# Reading a minibinder interface on a HicB family antitoxin

An arginine projected from a target loop at the site studied here, near a sheet bearing aliphatic and aromatic side chains. The target was a type II toxin-antitoxin system HicB family antitoxin from a Betaproteobacteria bacterium, and the binder was a helical protein of 87 residues. Every structure and every effect on binding came from computation rather than measurement.

Target sequence: MTFFVEGLSRHHEPETQVRRIGEYQTVAEAIAVAQRTVDEFLRRERKPGMDAKALFSHYQAHGEYPFIFRDDDKTINVPGFNHAHYAMIRAAELCGGKK

Starting binder: SVSERYRRFAESVQERLDELFEEAIEGDVSPEEFEAELEELLDRLNEAVDRRFPGEEEIASQLKRRIRLLARQYKAIFDFLQEEESQ

Co-folded model of the target and the binder:
């Protein structure tokens, strides 16, 4: 069973908005890679004084959105991992919010 | 040029999806209705790709893949907002 992770960067030129991030044997590996993609952006881009809302808004405008596929998944339904939900939680954690 | 046509088409796709999303939010459209509207729009956009880029299979394939990912992005945000409202 193979899971694919692809990244969408809406702010890039159309020809480079989509990249293949990788292929993985388990959904857990794919989720970990998708989470890492978001985490690396948030940690790199956070500046002193940014609150969680500002960091999340920055991610929405400039970040890469990972999506997980199983084989030939052609639906628009987004199963298993939501990048926006994850990014919002992580932005709050990085900016000192309590769980 | 083909590159310029590609960019303009890609930008109009994003604008069209933005409009559908904003209308769905303001109209309190259900998640199921929004998914159906996205699928309908996706079908029309895929047909438009074939009309605008005949015989350019690689470009058309990349556009259709990008359109699907963009639609998934809007669906993910829509679902996220619905979960926030139900909590």
């Amino acid at each position: 069973m193979t899971f694919f992770v692809e990244g969408l960067s809406r702010h890039h030129e159309p020809e480079t908005q989509v990249r293949r991030i990788g292929e993985y044997q388990t959904v857990a590996e794919a989720i970990a890679v998708a989470q890492r993609t978001v985490d690396e952006f948030l940690r790199r881009e956070r500046k002193p004084g940014m609150d969680a809302k500002a960091l999340f808004s920055h991610y929405q405008a400039h970040g890469e959105y990972p999506f997980i596929f199983r084989d030939d998944d052609k639906t628009i339904n987004v199963p298993g991992f939501n990048h926006a939900h994850y990014a919002m939680i992580r932005a709050a954690e990085l900016c000192g919010g309590k769980k | 040029s083909v590159s310029e046509r590609y960019r303009r088409f890609a930008e109009s796709v994003q604008e069209r999806l933005d409009e559908l999303f904003e209308e769905a939010i303001e109209g309190d459209v259900s998640p199921e209705e929004f998914e159906a509207e996205l699928e309908e729009l996706l079908d029309r956009l895929n047909e438009a790709v074939d009309r605008r880029f005949p015989g350019e299979e690689e470009i058309a394939s990349q556009l259709k893949r990008r359109i699907r990912l963009l639609a998934r992005q809007y669906k993910a945000i829509f679902d996220f907002l619905q979960e926030e409202e139900s909590q």

Substitutions always refer to the binder. Each mutant was built on, and compared with, the best design so far, called the current lead.

## Helices 1 and 3 across the target's loops and sheet

My guess from the modeling was that Q14K in helix 1, with Y74M and A76L in helix 3, greatly weakened binding. Gln14 had grazed target Arg10, Tyr74 had hydrogen-bonded to it, and Ala76 had made a backbone hydrogen bond to target Asn82. Lysine may have repelled the arginine, or leucine crowded its neighbors, but no reliable pose emerged to check. The starting design remained the lead.

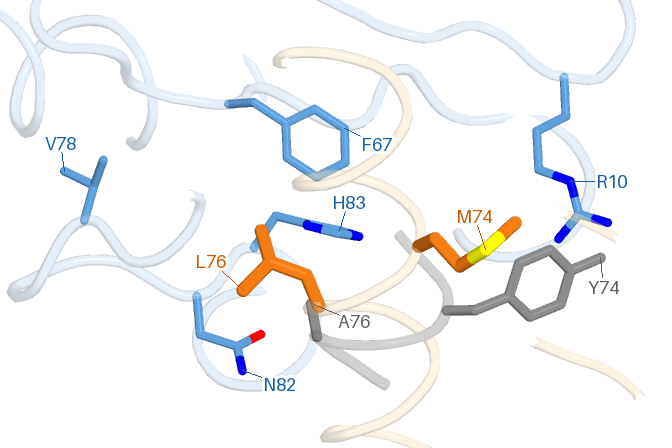
A76L and Y74M near target Arg10, Asn82 and His83, with old side chains gray, new ones orange and target residues blue. Only one of the repeated predictions is pictured each time, with dashes for its possible hydrogen bonds; only those that persist from model to model count as bonds in the text.

For the R66L variant, in helix 3, the interface was predicted to bind far better. Arginine had hydrogen-bonded to target Gln17 and touched Val18, whereas leucine packed against both, probably suiting this partly nonpolar surface better than a flexible, charged chain. Target Arg10 also exchanged binder Asp18 and Tyr74 for Gln14 as a partner. This mutant became the current lead.

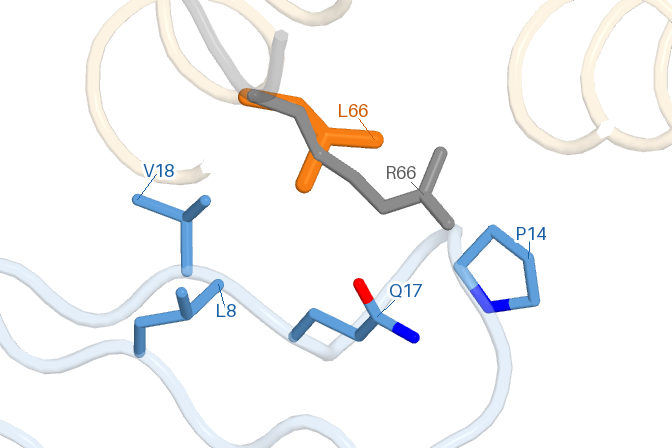
R66L beside target Pro14, Gln17 and Val18.

Modeling suggested that, with S3D and Y6G in helix 1 and Q62I in helix 3, the binder roughly retained its affinity. Ser3 and Gln62 lost their hydrogen bonds to target Glu15, and glycine gave up the ring's packing on target Pro14 and Glu15. New contacts may have compensated: Ile62 and Val2 met target Glu15, and Leu66 reached Pro14. The lead was unchanged.

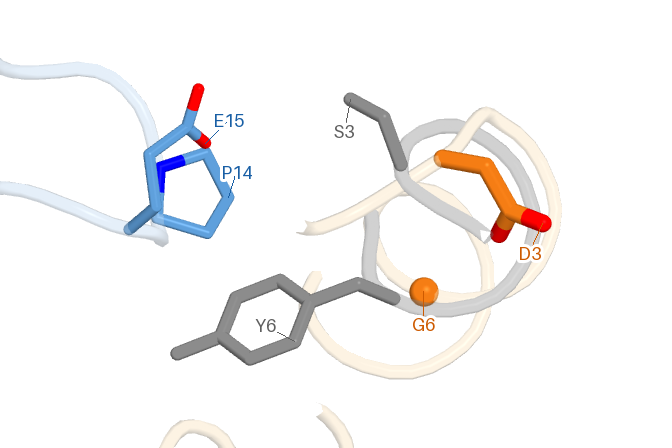
Y6G and S3D beside target Pro14 and Glu15.

With Y6W, E39S in helix 2 and A76G, the binder fell far below the current lead in prediction. Tryptophan covered target Pro14 and Glu15 as tyrosine had, while serine lost only a glancing touch on target Thr75. Gly76 no longer held target Asn82, and Phe80 left target Phe56 and Ala84. Glycine's flexibility may have loosened that end of helix 3. The mutant was dropped.

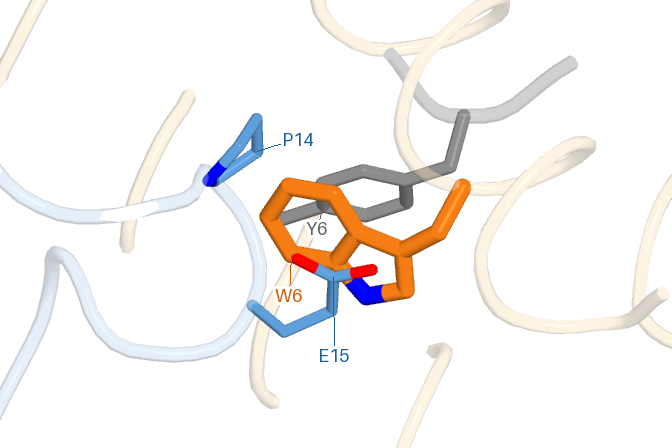
Y6W against target Pro14 and Glu15.

I expected from the model that Y6F, R44E in helix 2 and R72A in helix 3 together strengthened binding. Phenylalanine kept tyrosine's contacts, and position 44 had no lasting target contact either way. Arg72 had packed on target Phe67, Phe69 and Thr75 and hydrogen-bonded to the loop backbone; alanine simply rested on target Phe67 and Ile76. A small side chain may have seated more easily, though no substitution was isolated. All three were carried forward.

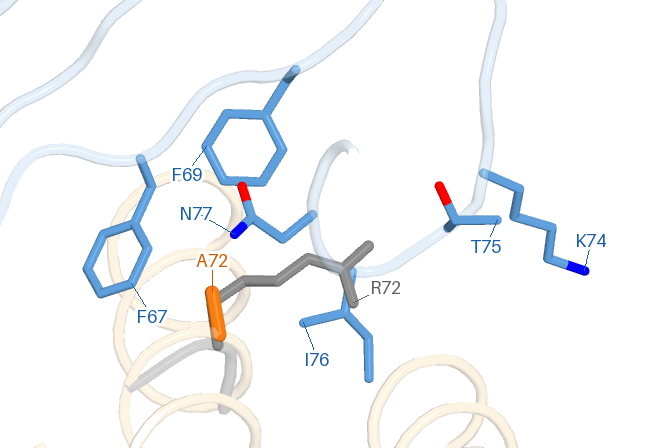
R72A near target Phe67, Phe69, Thr75 and Ile76.

## The rim of the site

For the mutant combining V13A in helix 1, D28G in a loop and L70H in helix 3, the computed interface bound about the same. Positions 13 and 28 made no steady target contact. Histidine preserved leucine's packing on target Leu8 and Arg10 and added a hydrogen bond to Gln17, suggesting that this spot tolerated polarity. The lead stayed.

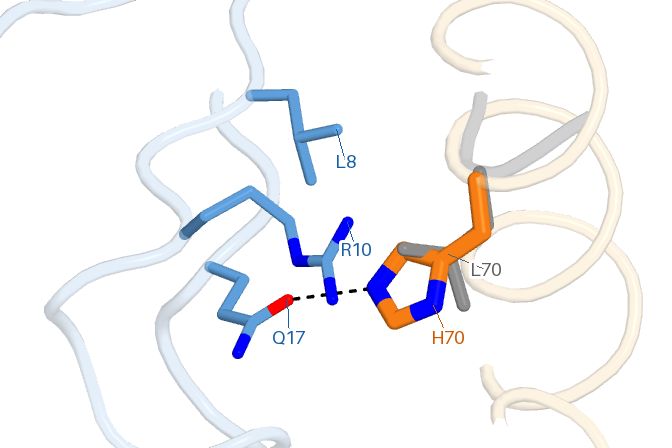
L70H among target Leu8, Arg10 and Gln17.

Modeling indicated that L38E, in helix 2, left affinity essentially intact. Leucine had packed on target Ile76, and glutamate lost that contact. It was probably a minor one, although a new salt bridge from Arg68 to target Glu6 could have offset the loss. Leu38 was kept.

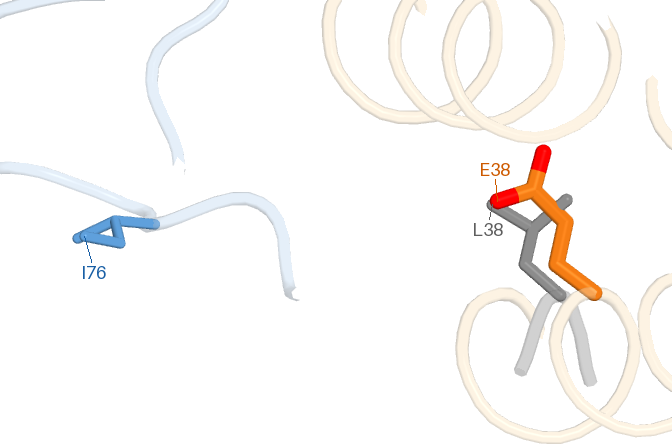
L38E near target Ile76.

Assessed alone, R7K in helix 1 was predicted to perform like the current lead. Arginine had formed salt bridges with target Glu13 and Glu15; lysine kept the one to Glu13 and still packed on Pro14 and Glu15. Either positive side chain apparently suited this acidic loop, and Arg7 stayed.

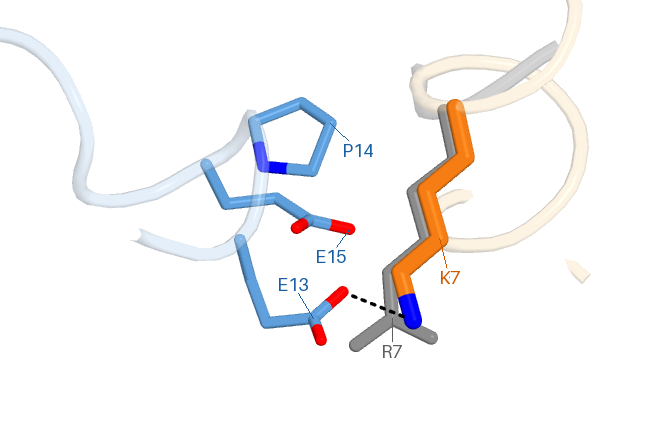
R7K beside target Glu13, Pro14 and Glu15.

My reading of the prediction was that S3L, Q14D and G27A in helix 1, with Q73N in helix 3, strengthened binding. Leu3 packed on target Glu15 where serine had hydrogen-bonded, and Asp14 turned a hydrogen bond with target Arg10 into a salt bridge. The shorter Asn73 still packed on target Leu8, Tyr65 and Phe67, but hydrogen-bonded to His83 instead of Arg10. Position 27 made no steady contact, though alanine generally favors helices. Charge pairing plausibly helped, but the credit could not be divided, and all four entered the lead.

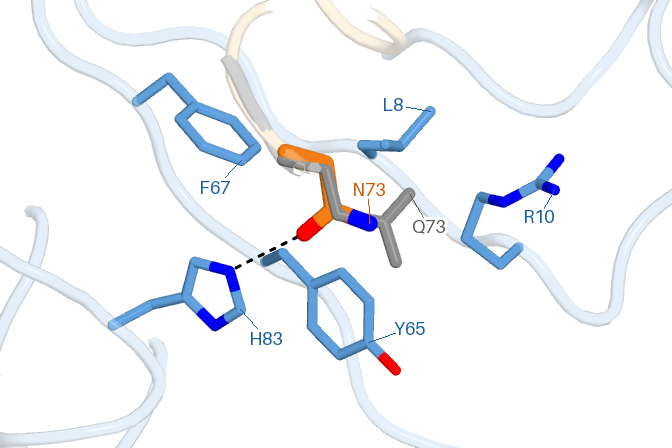
Q73N among target Leu8, Arg10, Tyr65, Phe67 and His83.

## The middle of helix 3

For the A72L variant, the modeled interface bound much as before. Alanine touched target Phe67 in this lead, and leucine reached Ile76 as well. There was evidently room for a larger nonpolar group, but no clear reward, so alanine remained.

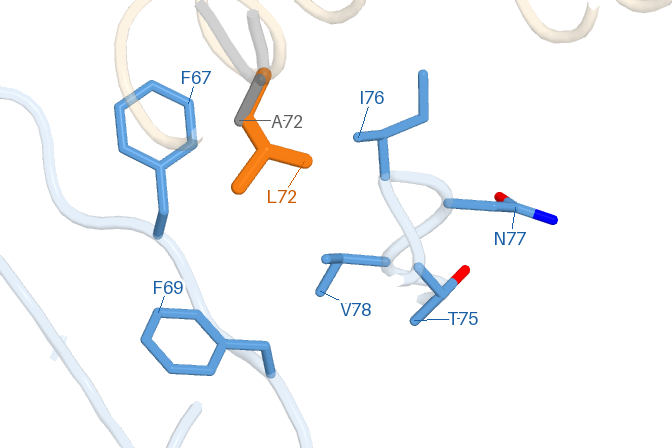
A72L near target Phe67 and Ile76.

Modeling suggested that, upon L66T, L69I, A72V and N73I, the binder lost much of its affinity. Thr66 only brushed target Val18, where leucine had also covered Pro14 and Gln17, and Ile69 lost target Glu6, Leu8 and Phe67. Val72 added target Ile76, while Ile73 kept its packing but could not hydrogen-bond to target His83. All four newcomers branch at the beta carbon, and together may have strained the helix or fitted the sheet poorly. None was kept.

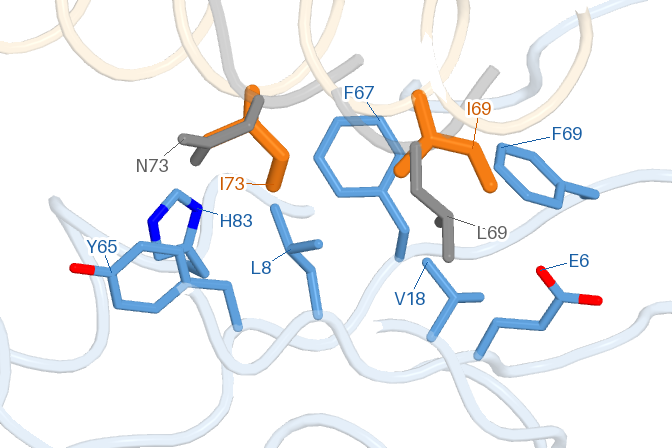
L69I and N73I facing target Leu8, Val18, Phe67, Phe69 and His83.

Carrying F6I and A10R in helix 1 along with L69E, the binder was predicted to fall far short of the current lead. Phe6 and Ala10 had packed on target Pro14, and Leu69 had lain among target Glu6, Leu8, Val18, Phe67 and Phe69. Burying a carboxylate there, near another acid, was probably costly, but the model found no trustworthy arrangement to inspect. The lead stood.

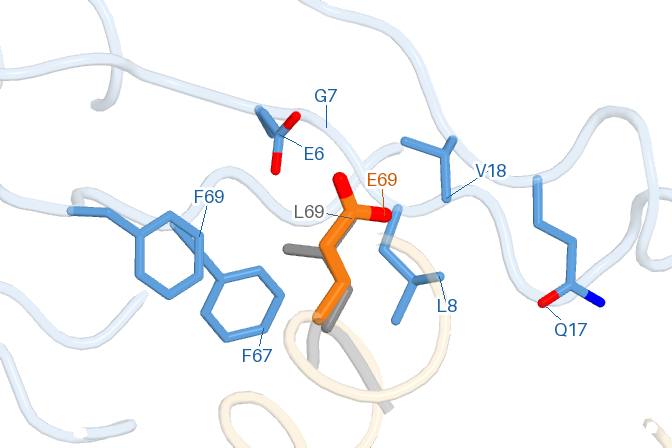
L69E, overlaid on the lead's pose, among target Glu6, Leu8, Val18, Phe67 and Phe69.

## The ends of helix 3 and their neighbors

My guess, going by the model, was that F80K, E83G and E84A, late in helix 3, weakened binding. Phe80 had packed on target Phe56, Ala84, His85 and Met88; lysine retained only Ala84 and Met88. Gly83 lost a faint touch on target His85, and Ala84 of the binder lost glutamate's contact with target Met88. A broad ring likely covered this helical patch better than a charged chain. The mutant was set aside.

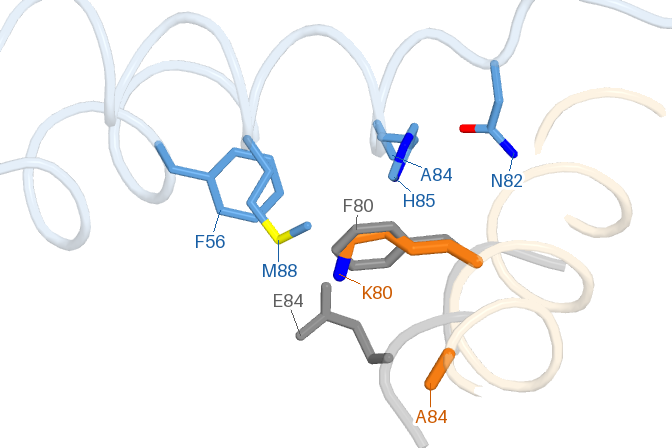
F80K and E84A near target Phe56, Ala84, His85 and Met88.

For the variant with F6Y plus Q62Y, R65E and R68Y in helix 3, the interface was predicted to bind far worse. Gln62 had hydrogen-bonded to the backbone of target Glu15, and Arg68 to that of target Asp73 and Thr75. Arg65 had paired with target Glu6, which glutamate might repel. Tyr6 had served in earlier leads, so suspicion fell on the others, though no dependable pose was obtained. Nothing was carried forward.

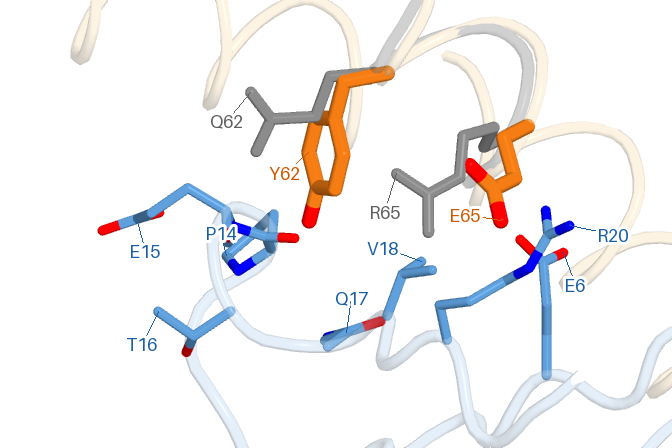
Q62Y and R65E, overlaid on the lead's pose, near target Glu6, Glu15 and Arg20.

## The sheet and its flanks

Modeling suggested that, with E35R in helix 2 and L69V, L70I and A71E in helix 3, affinity held about steady. Val69 kept all of leucine's partners, so beta branching there seemed tolerable in itself. Ile70 retained target Arg10 but lost Leu8, and positions 35 and 71 gave up marginal touches on target Ile76. Leu66 also left target Gln17 and Val18, perhaps offset by Arg65 settling on Val18. The lead did not change.

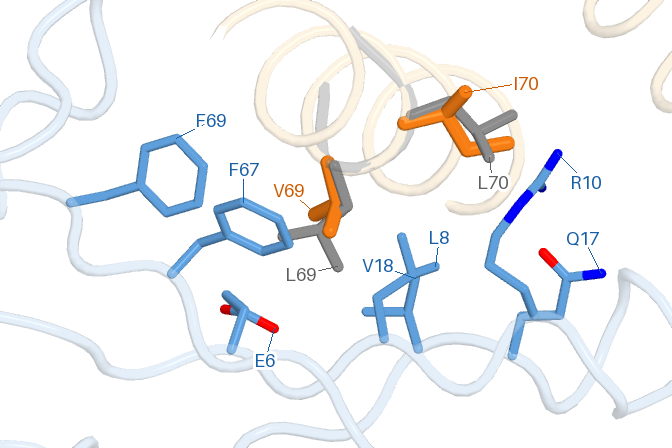
L69V and L70I near target Leu8, Arg10, Val18 and Phe67.

Assessed with D14E, L38F, L66M and L70W, the binder underperformed the current lead in prediction. Glu14 kept the salt bridge to target Arg10, Phe38 lost target Ile76, and Met66 lost target Gln17. Trp70 retained leucine's contacts and added packing and a hydrogen bond to Gln17. These contacts did not clearly explain the decline, and the mutant was not adopted.

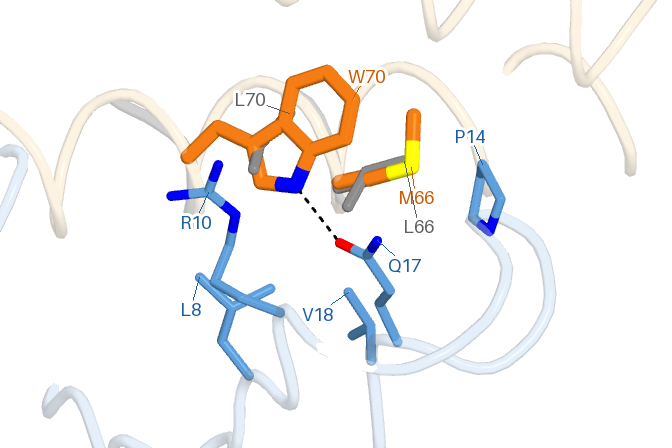
L66M and L70W near target Leu8, Arg10, Pro14, Gln17 and Val18.

## What the target wanted from a binder

The best design carried S3L, Y6F, Q14D, G27A, R44E, R66L, R72A and Q73N. It had a confidently modeled interface and was predicted to bind far better than the start.

Final binder: SVLERFRRFAESVDERLDELFEEAIEADVSPEEFEAELEELLDELNEAVDRRFPGEEEIASQLKRLIRLLAANYKAIFDFLQEEESQ

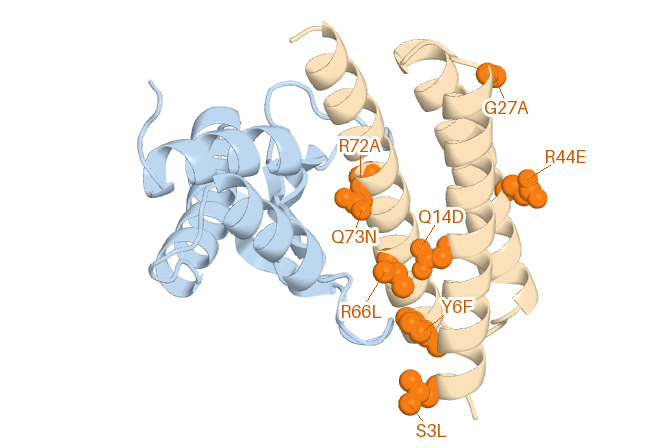
The final complex, with the target pale blue, the binder pale orange and side chains that differ from the start as orange spheres.

The predictions favored a largely nonpolar face on helix 3. Leucine at 66, beside target Gln17 and Val18, was the only gain traced to a single substitution. The favored designs also had leucine or valine at 69 on the sheet, alanine or leucine at 72 over target Phe67, a small residue at 76, and phenylalanine at 80 against target Phe56 and Met88.

Around that face, the preferred polar partners were Asp14 for target Arg10, Asn73 for target His83, Arg65 for target Glu6, and arginine or lysine at 7 for target Glu13. Positions 38 and 70 tolerated some polar replacements, and added contacts alone did not guarantee a predicted gain.

The predictions argued against charge at 69 or 80, lysine at 14, glutamate at 65, glycine or leucine at 76, and a cluster of beta-branched residues across 66, 69, 72 and 73. Each of these warnings came from a mutant with several substitutions, so each remained an inference.